# A helical minibinder against a cupin domain

A proline in a surface loop marks the middle of this site, with an arginine-bearing strand on one side and a short helix on the other. It belongs to a cupin type-2 domain-containing protein from Pseudomonadota, the target for a 67-residue minibinder.

Target sequence: MSESTRPVRRIVTVDGEDGRSFAAQDGPCPDVRTDPARPGFSSTRLWVTDATPARIKGIRETVNLPHTLEPPPAGSVCRVVVFPPDHEFKGKVGAKEVQAYFQAMGSPGASTYSPRAPHPYMQKTRTLDFCLILEGRITLVLDSEEVHLEAGDTVVQRGTNHAWSNRSTQPCVVAFSLHDGVY

Starting binder sequence: MRELFLESLLLIAEVKDARAGDRFFQELTALYMRYEAGEDEGEIRREVEELRRRVEREIEEERRRAQ

Predicted complex (target, then binder):
Amino acid sequence: MSESTRPVRRIVTVDGEDGRSFAAQDGPCPDVRTDPARPGFSSTRLWVTDATPARIKGIRETVNLPHTLEPPPAGSVCRVVVFPPDHEFKGKVGAKEVQAYFQAMGSPGASTYSPRAPHPYMQKTRTLDFCLILEGRITLVLDSEEVHLEAGDTVVQRGTNHAWSNRSTQPCVVAFSLHDGVY
Amino acid sequence: MRELFLESLLLIAEVKDARAGDRFFQELTALYMRYEAGEDEGEIRREVEELRRRVEREIEEERRRAQ
Repeated sequence: MSESTRPVRRIVTVDGEDGRSFAAQDGPCPDVRTDPARPGFSSTRLWVTDATPARIKGIRETVNLPHTLEPPPAGSVCRVVVFPPDHEFKGKVGAKEVQAYFQAMGSPGASTYSPRAPHPYMQKTRTLDFCLILEGRITLVLDSEEVHLEAGDTVVQRGTNHAWSNRSTQPCVVAFSLHDGVY
Repeated sequence: MRELFLESLLLIAEVKDARAGDRFFQELTALYMRYEAGEDEGEIRREVEELRRRVEREIEEERRRAQ
């Protein structure tokens, strides 16, 4: 079985001055965030855009921009998240731990935590999110229902209140592309 | 050691200045990755404690400015 904790490899391609394409970067993606309250959790930000259409000329690092869950206005952000099994932290996480996570991700306002929420990591961002389950299984927790997902499944999330709950015994890997939205 | 990292994360979350907080989170993450990679725990602990002192200084300066 492949290791779900391997660094996310990022390749960035560009056209050279001669107009021919090449891989200008190839290596471990540099922008990784972890969560000590959830050992095994990681969030790797691959790229950030701040306009639509995206600016694709030149080579300028974007994951050195301020970190937030949502993208800049009119922009997008792509990341890969590893979710450890919930049972490893359930019952050990309360308001302070959740607040610290959202602070660390630069988006304290995204949290919709309450003691009575369906999941402690319930969150809402004004974004259109494409979510691809890459490895493992996970449950999408909504206010009124849950959706059980496995590798190969996809979600189009339209700025709704949600959480990701890994009720399995193995890590789940999900790719996200969040796009700035309007209601 | 995980407790120290969790306590440090909670401490950094009290920083109000978004840029300073983001830099501290990056530093803590780098230390956590080195810890997970098996680097010497004594060395990592010393570096985490130094980071915590810097964070505490930032928080105190923020509190003073708010008075």

Every gain, loss and tie described here is a computational estimate, and the structures too are modelled rather than measured. Each variant is made from, and compared with, the baseline, meaning the best design up to that point.

## The proline loop and the target helix

The first variant carries L9M, in helix 1 of the binder. The starting design cannot be placed reliably on the target, so Leu9 has no assignable partners. The substitution is predicted to strengthen binding, and this variant becomes the baseline. Met9 lies against target Pro36 and Ala100, and its longer, unbranched side chain probably spans the gap between loop and helix more easily than leucine does.

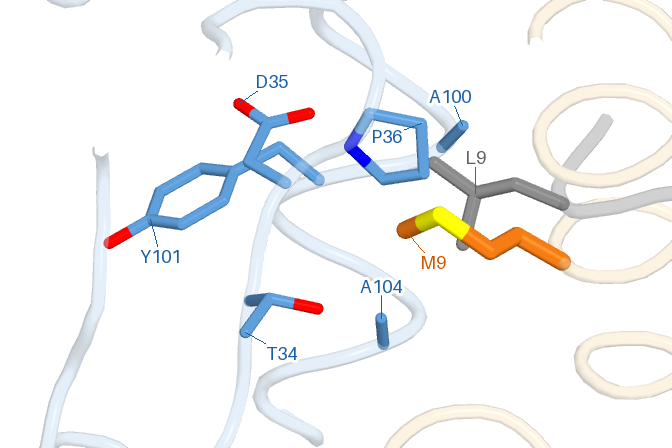
L9M, with the old side chain in gray, the new one in orange, and target residues including Pro36 and Ala100 in blue. The close-ups each come from a single predicted structure, whose polar contacts are dashed; the discussion ignores those that don't recur across predictions.

Next, L10V and A13S come together in helix 1, where Leu10 rests on target Lys96 and Ala13 grazes target Gln103. The pair ranks worse and is dropped. No dependable arrangement of the complex emerges. Valine is shorter than leucine, and both new residues are poorer helix formers than those they replace, so either could be responsible.

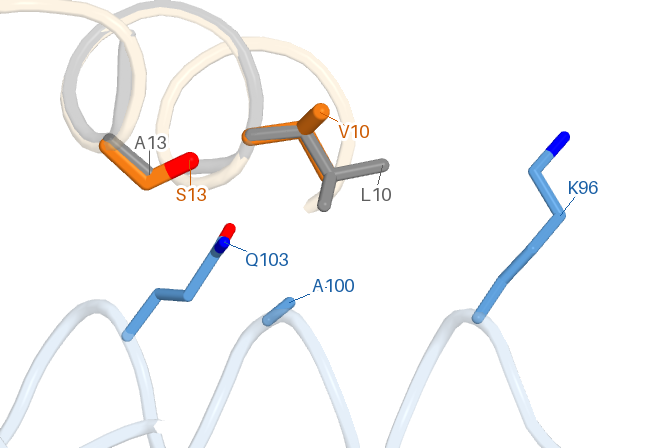
L10V and A13S overlaid on the baseline pose, with target Lys96, Ala100 and Gln103.

## Target Arg33 and the neighboring nonpolar surface

D22A, in binder helix 2, replaces an aspartate that forms a salt bridge with target Arg33. The calculation strongly disfavors it. The binder no longer has a well-defined position, plausibly because alanine leaves the arginine without its countercharge.

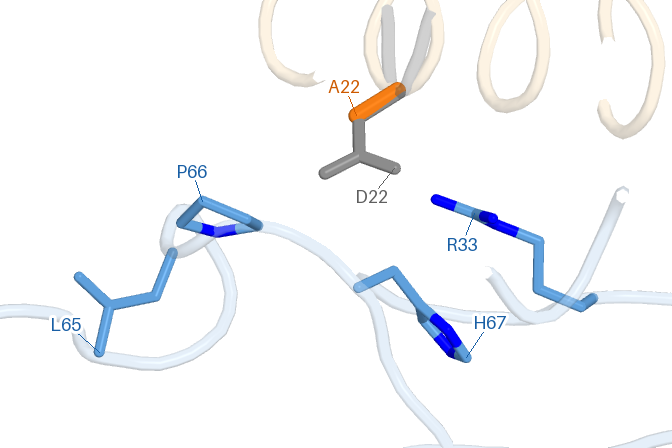
D22A overlaid on the baseline pose, with target Arg33, Pro66 and His67.

L10P with F25E alters both binder helices, at the leucine that meets target Lys96 and the phenylalanine that covers target Ala104. This variant ranks far worse, and its placement is uncertain. Proline can break a helix, and glutamate puts a charge against a nonpolar patch, but their effects cannot be separated here.

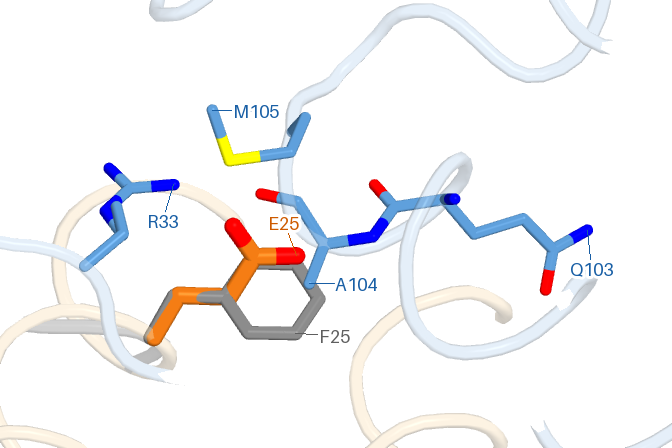
F25E overlaid on the baseline pose, with target Arg33, Gln103 and Ala104.

D22K returns to the binder aspartate paired with target Arg33. Binding is predicted to weaken greatly, and the model settles on no convincing complex. Lysine would set a positive charge beside the arginine. Together with the alanine result, this suggests that the position needs its negative charge, and Asp22 stays.

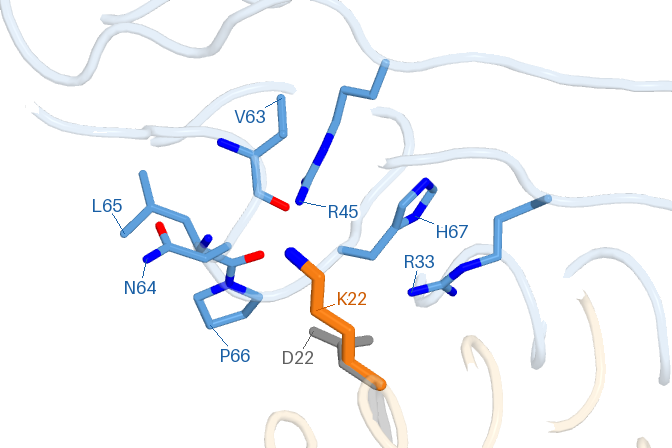
D22K overlaid on the baseline pose, with target residues including Arg33, Arg45 and His67.

F25W enlarges the binder ring that sits on target Ala104. The variant ranks about level with the baseline, so Phe25 is retained. Trp25 contacts the same alanine, which suggests there is room for a bigger aromatic group but little to gain from one.

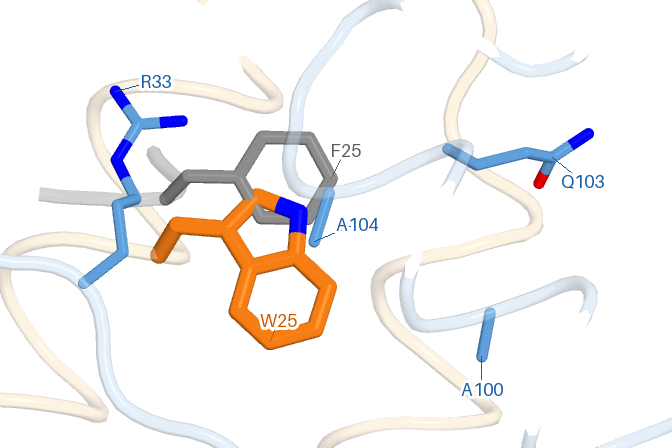
F25W, with target Arg33, Ala100, Gln103 and Ala104.

F5Y adds a hydroxyl to the helix 1 phenylalanine lying against target Pro36. It underperforms badly in silico and yields no trustworthy binding geometry. Aromatic rings pair well with proline, but here the hydroxyl may be crowded, or buried without a hydrogen-bond partner.

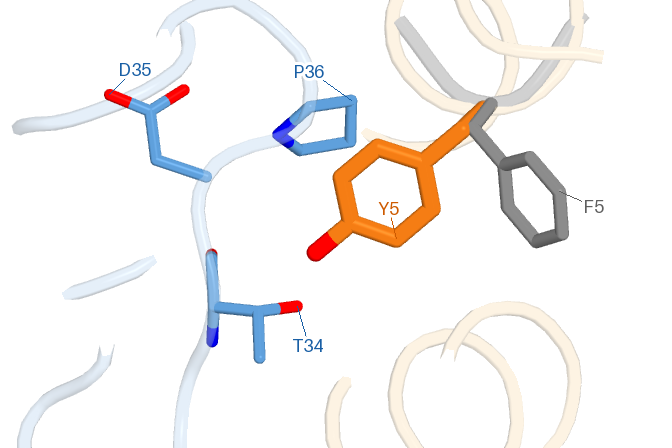
F5Y overlaid on the baseline pose, with target Thr34, Asp35 and Pro36.

## The target loop around Pro66

R19Y changes a helix 2 arginine that has no consistent partner on the target. The calculation favors it, and Tyr19 joins Met9 in the baseline. The tyrosine leans on target Pro66, while binder Ala18 now reaches that proline too and binder Leu10 picks up target Gln99. A flat ring against the proline probably helps seat this end of the binder.

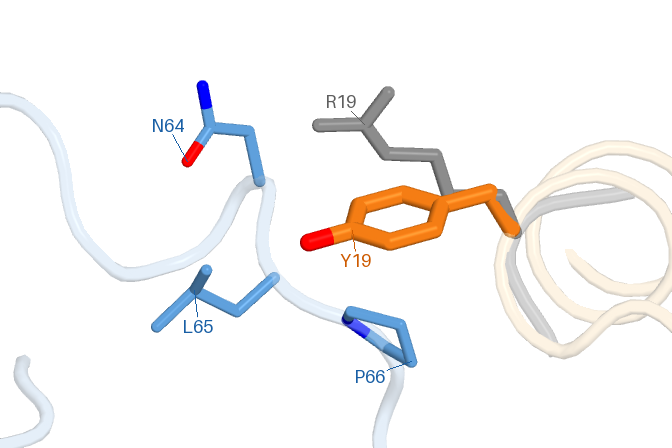
R19Y, with target Asn64, Leu65 and Pro66.

Next door, A18M lengthens the binder alanine that now touches target Pro66. The result ranks far worse, with no secure docking position. The two surfaces may approach too closely here to admit a methionine.

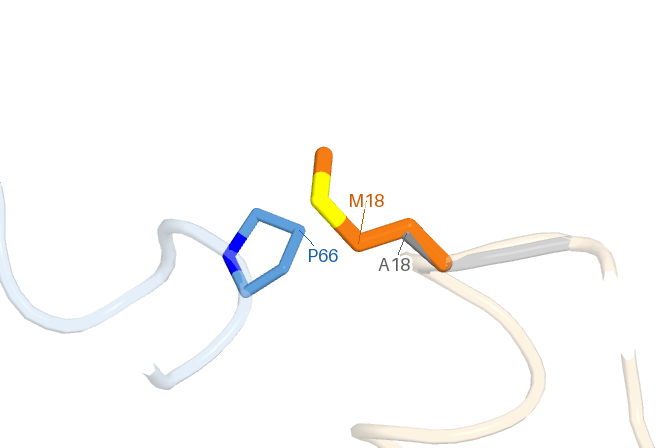
A18M overlaid on the baseline pose, with target Pro66.

## Across the target from Thr34 to Lys96

L6F and Y32L arrive together. Leu6, in helix 1, brushes target Ala37, Glu97 and Ala100, and Tyr32, in helix 2, lies across target Thr34 and Pro36. The combination is heavily disfavored by the calculation, and the complex becomes ill-defined. Phenylalanine might be too bulky at position 6, or leucine might cover too little at position 32; neither is tested alone.

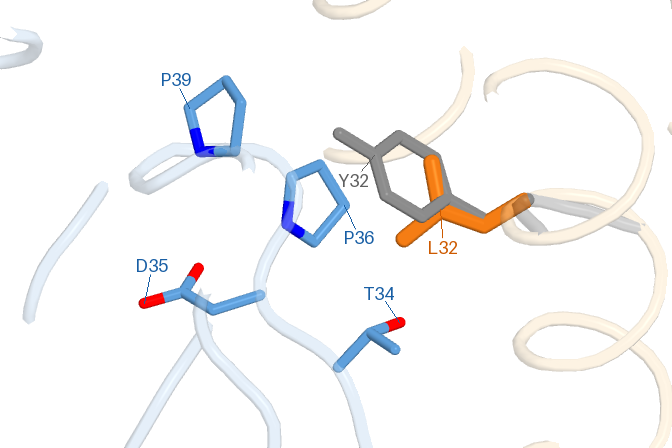
Y32L overlaid on the baseline pose, with target Thr34, Pro36 and Pro39.

E7Q swaps acid for amide at the helix 1 glutamate that forms a salt bridge with target Lys96. It is predicted to weaken binding sharply. The binder cannot be positioned with confidence, and since glutamine is nearly the same size, the missing charge is the likely cause.

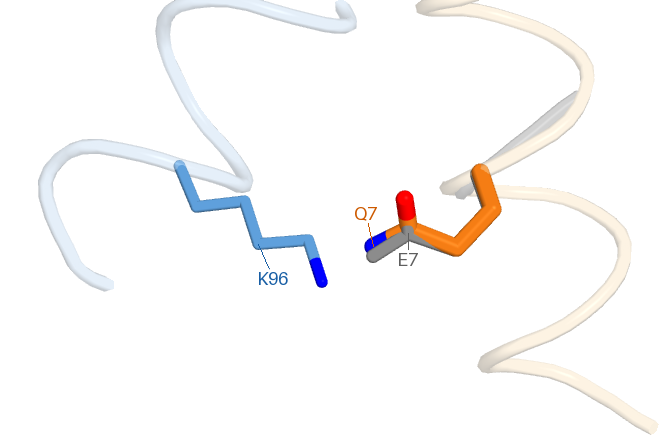
E7Q overlaid on the baseline pose, with target Lys96.

M9L restores leucine where the binder's methionine spans target Pro36 and Ala100. This variant ranks far worse, so Met9 is kept. As in the starting design, no reliable pose appears, implying that methionine's reach or flexibility matters even with binder Tyr19 present.

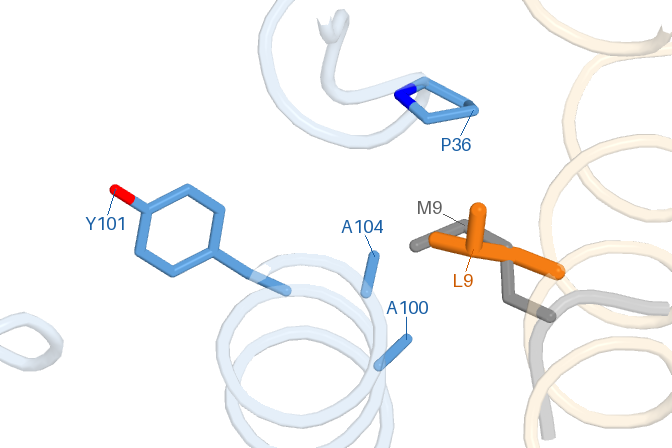
M9L, with target Pro36, Ala100, Tyr101 and Ala104.

L6I and Q26N change one residue in each binder helix. Leu6 makes only glancing contact with target Ala37, Glu97 and Ala100, as Gln26 does with target Asp31 and Arg33. The pair outperforms the baseline by a wide margin in silico, and both substitutions are carried forward. Ile6 nestles against target Ala37 and Lys96, Asn26 hydrogen-bonds to target Arg33, and binder Phe25 now also rests on that arginine. Binder Glu3 comes close to target Glu97, a like-charge approach that is apparently tolerated. Replacing loose contacts with snug ones probably explains the gain, though neither substitution can be credited individually.

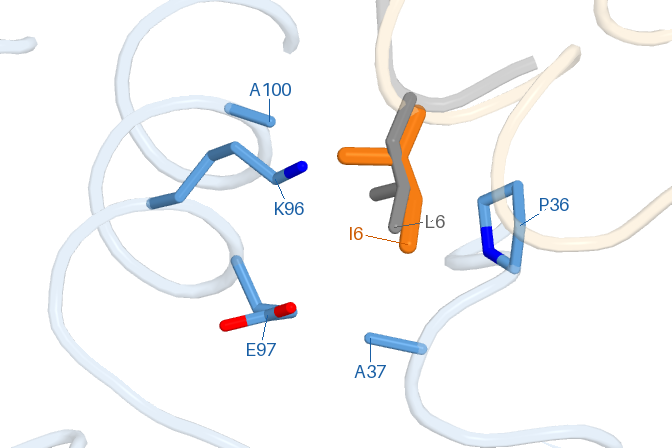
L6I, with target residues including Ala37, Lys96 and Glu97.

M33R replaces the helix 2 methionine that lies on target Thr34. The calculation strongly disfavors the variant and gives it no clear position on the target. Arginine may sacrifice a nonpolar contact while bringing positive charge toward a target strand that already carries Arg33.

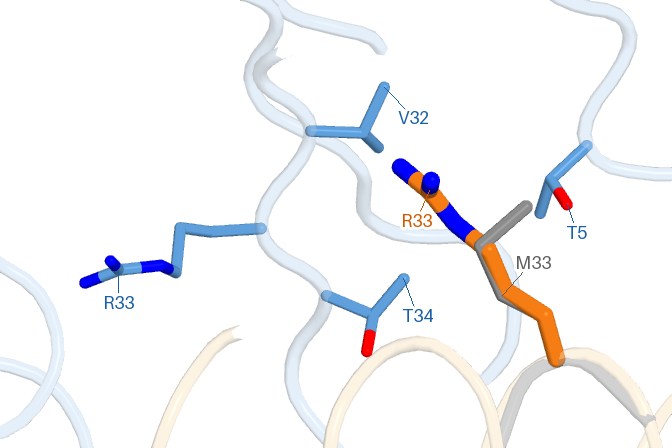
M33R overlaid on the baseline pose, with target Thr5, Val32, Arg33 and Thr34.

## Along the target helix

E7W puts a large aromatic residue in place of the binder glutamate paired with target Lys96. Predicted binding weakens greatly, and the pose is unresolved. Tryptophan, like glutamine, cannot form the salt bridge, which again points to the charge.

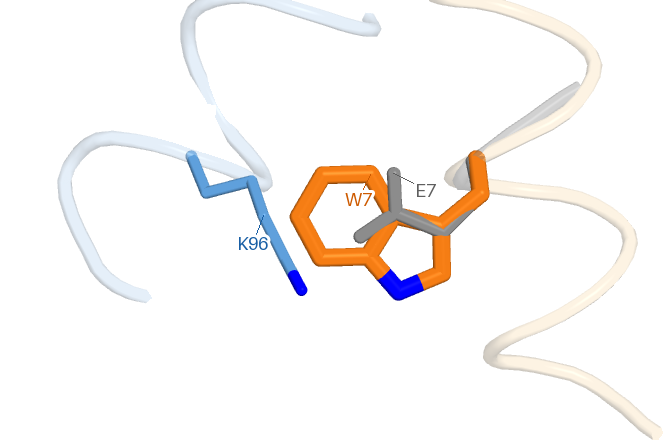
E7W overlaid on the baseline pose, with target Lys96.

L10I moves the branch point of the binder leucine that contacts target Lys96, Gln99 and Ala100. It underperforms severely in silico. Ile10 keeps Lys96 and Ala100 but loses Gln99. Farther along the helix, binder Ile6 parts from target Lys96, and binder Arg2 loses its links to target Lys92 and Glu97. Branching next to the backbone may shift how helix 1 sits, which would also fit the earlier variant containing valine here.

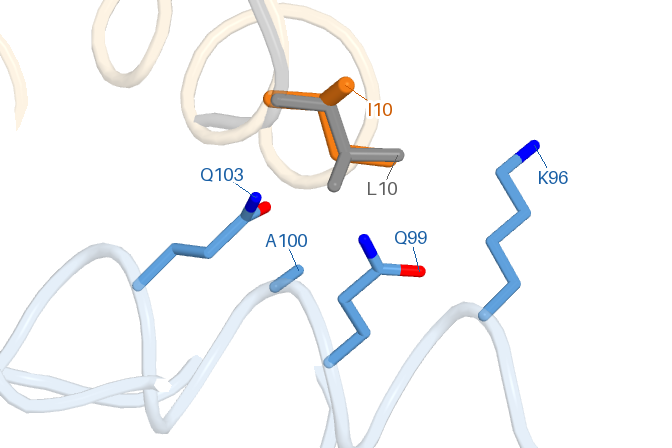
L10I, with target Lys96, Gln99, Ala100 and Gln103.

R2K changes the helix 1 arginine that donates a hydrogen bond to the backbone of target Lys92 and forms a salt bridge with target Glu97. The variant ranks far worse and has no credible docked arrangement. Lysine keeps the charge, but probably cannot serve both partners as arginine's broad guanidinium group does.

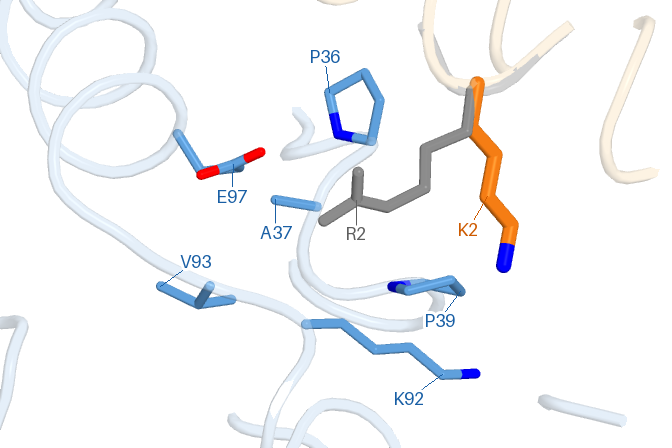
R2K overlaid on the baseline pose, with target residues including Lys92, Val93 and Glu97.

## The interface as a whole

The best design of the series carries L6I, L9M, R19Y and Q26N. It ranks far better than the starting design, and its interface is predicted with confidence.

Final binder sequence: MRELFIESMLLIAEVKDAYAGDRFFNELTALYMRYEAGEDEGEIRREVEELRRRVEREIEEERRRAQ

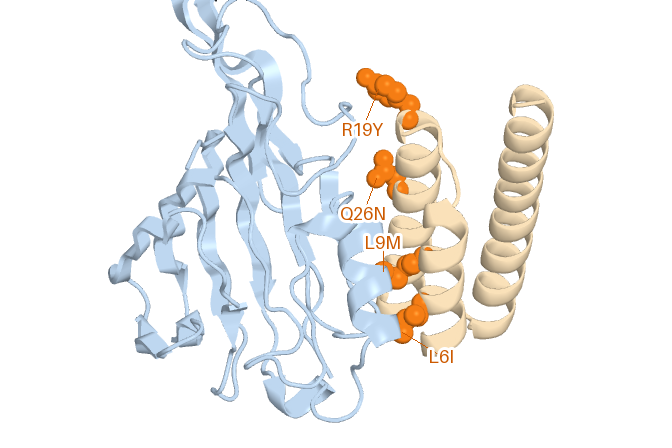
The whole final complex, with the target in pale blue, the binder in pale orange, and the side chains that differ from the start as orange spheres.

The predictions favor a closely fitted nonpolar center. On binder helix 1, that means Phe5 on target Pro36, a flexible Met9 between target Pro36 and Ala100, and Leu10 along the target helix. Around this center, they favor an aromatic Tyr19 and a small Ala18 against target Pro66, either phenylalanine or tryptophan at binder position 25 over target Ala104, and Met33 on target Thr34. Binder Tyr32 and Thr29 also cover that threonine, although neither is varied on its own.

They also favor specific polar partners on both flanks: binder Asp22 for target Arg33, binder Glu7 for target Lys96, and binder Arg2 for target Glu97 and the Lys92 backbone. In the final model, Asp22 also hydrogen-bonds to the backbone of target His67. Binder Ile6 and Asn26 are favored as a pair.

By these calculations, the changes to avoid in the binder are loss of the acid at position 7 or 22, added bulk at 18, and arginine at 33. Chemical similarity is a poor guide on helix 1, where R2K, F5Y, M9L and L10I are each predicted to weaken binding greatly, so side chains there appear to need the matching shape as well as the matching chemistry.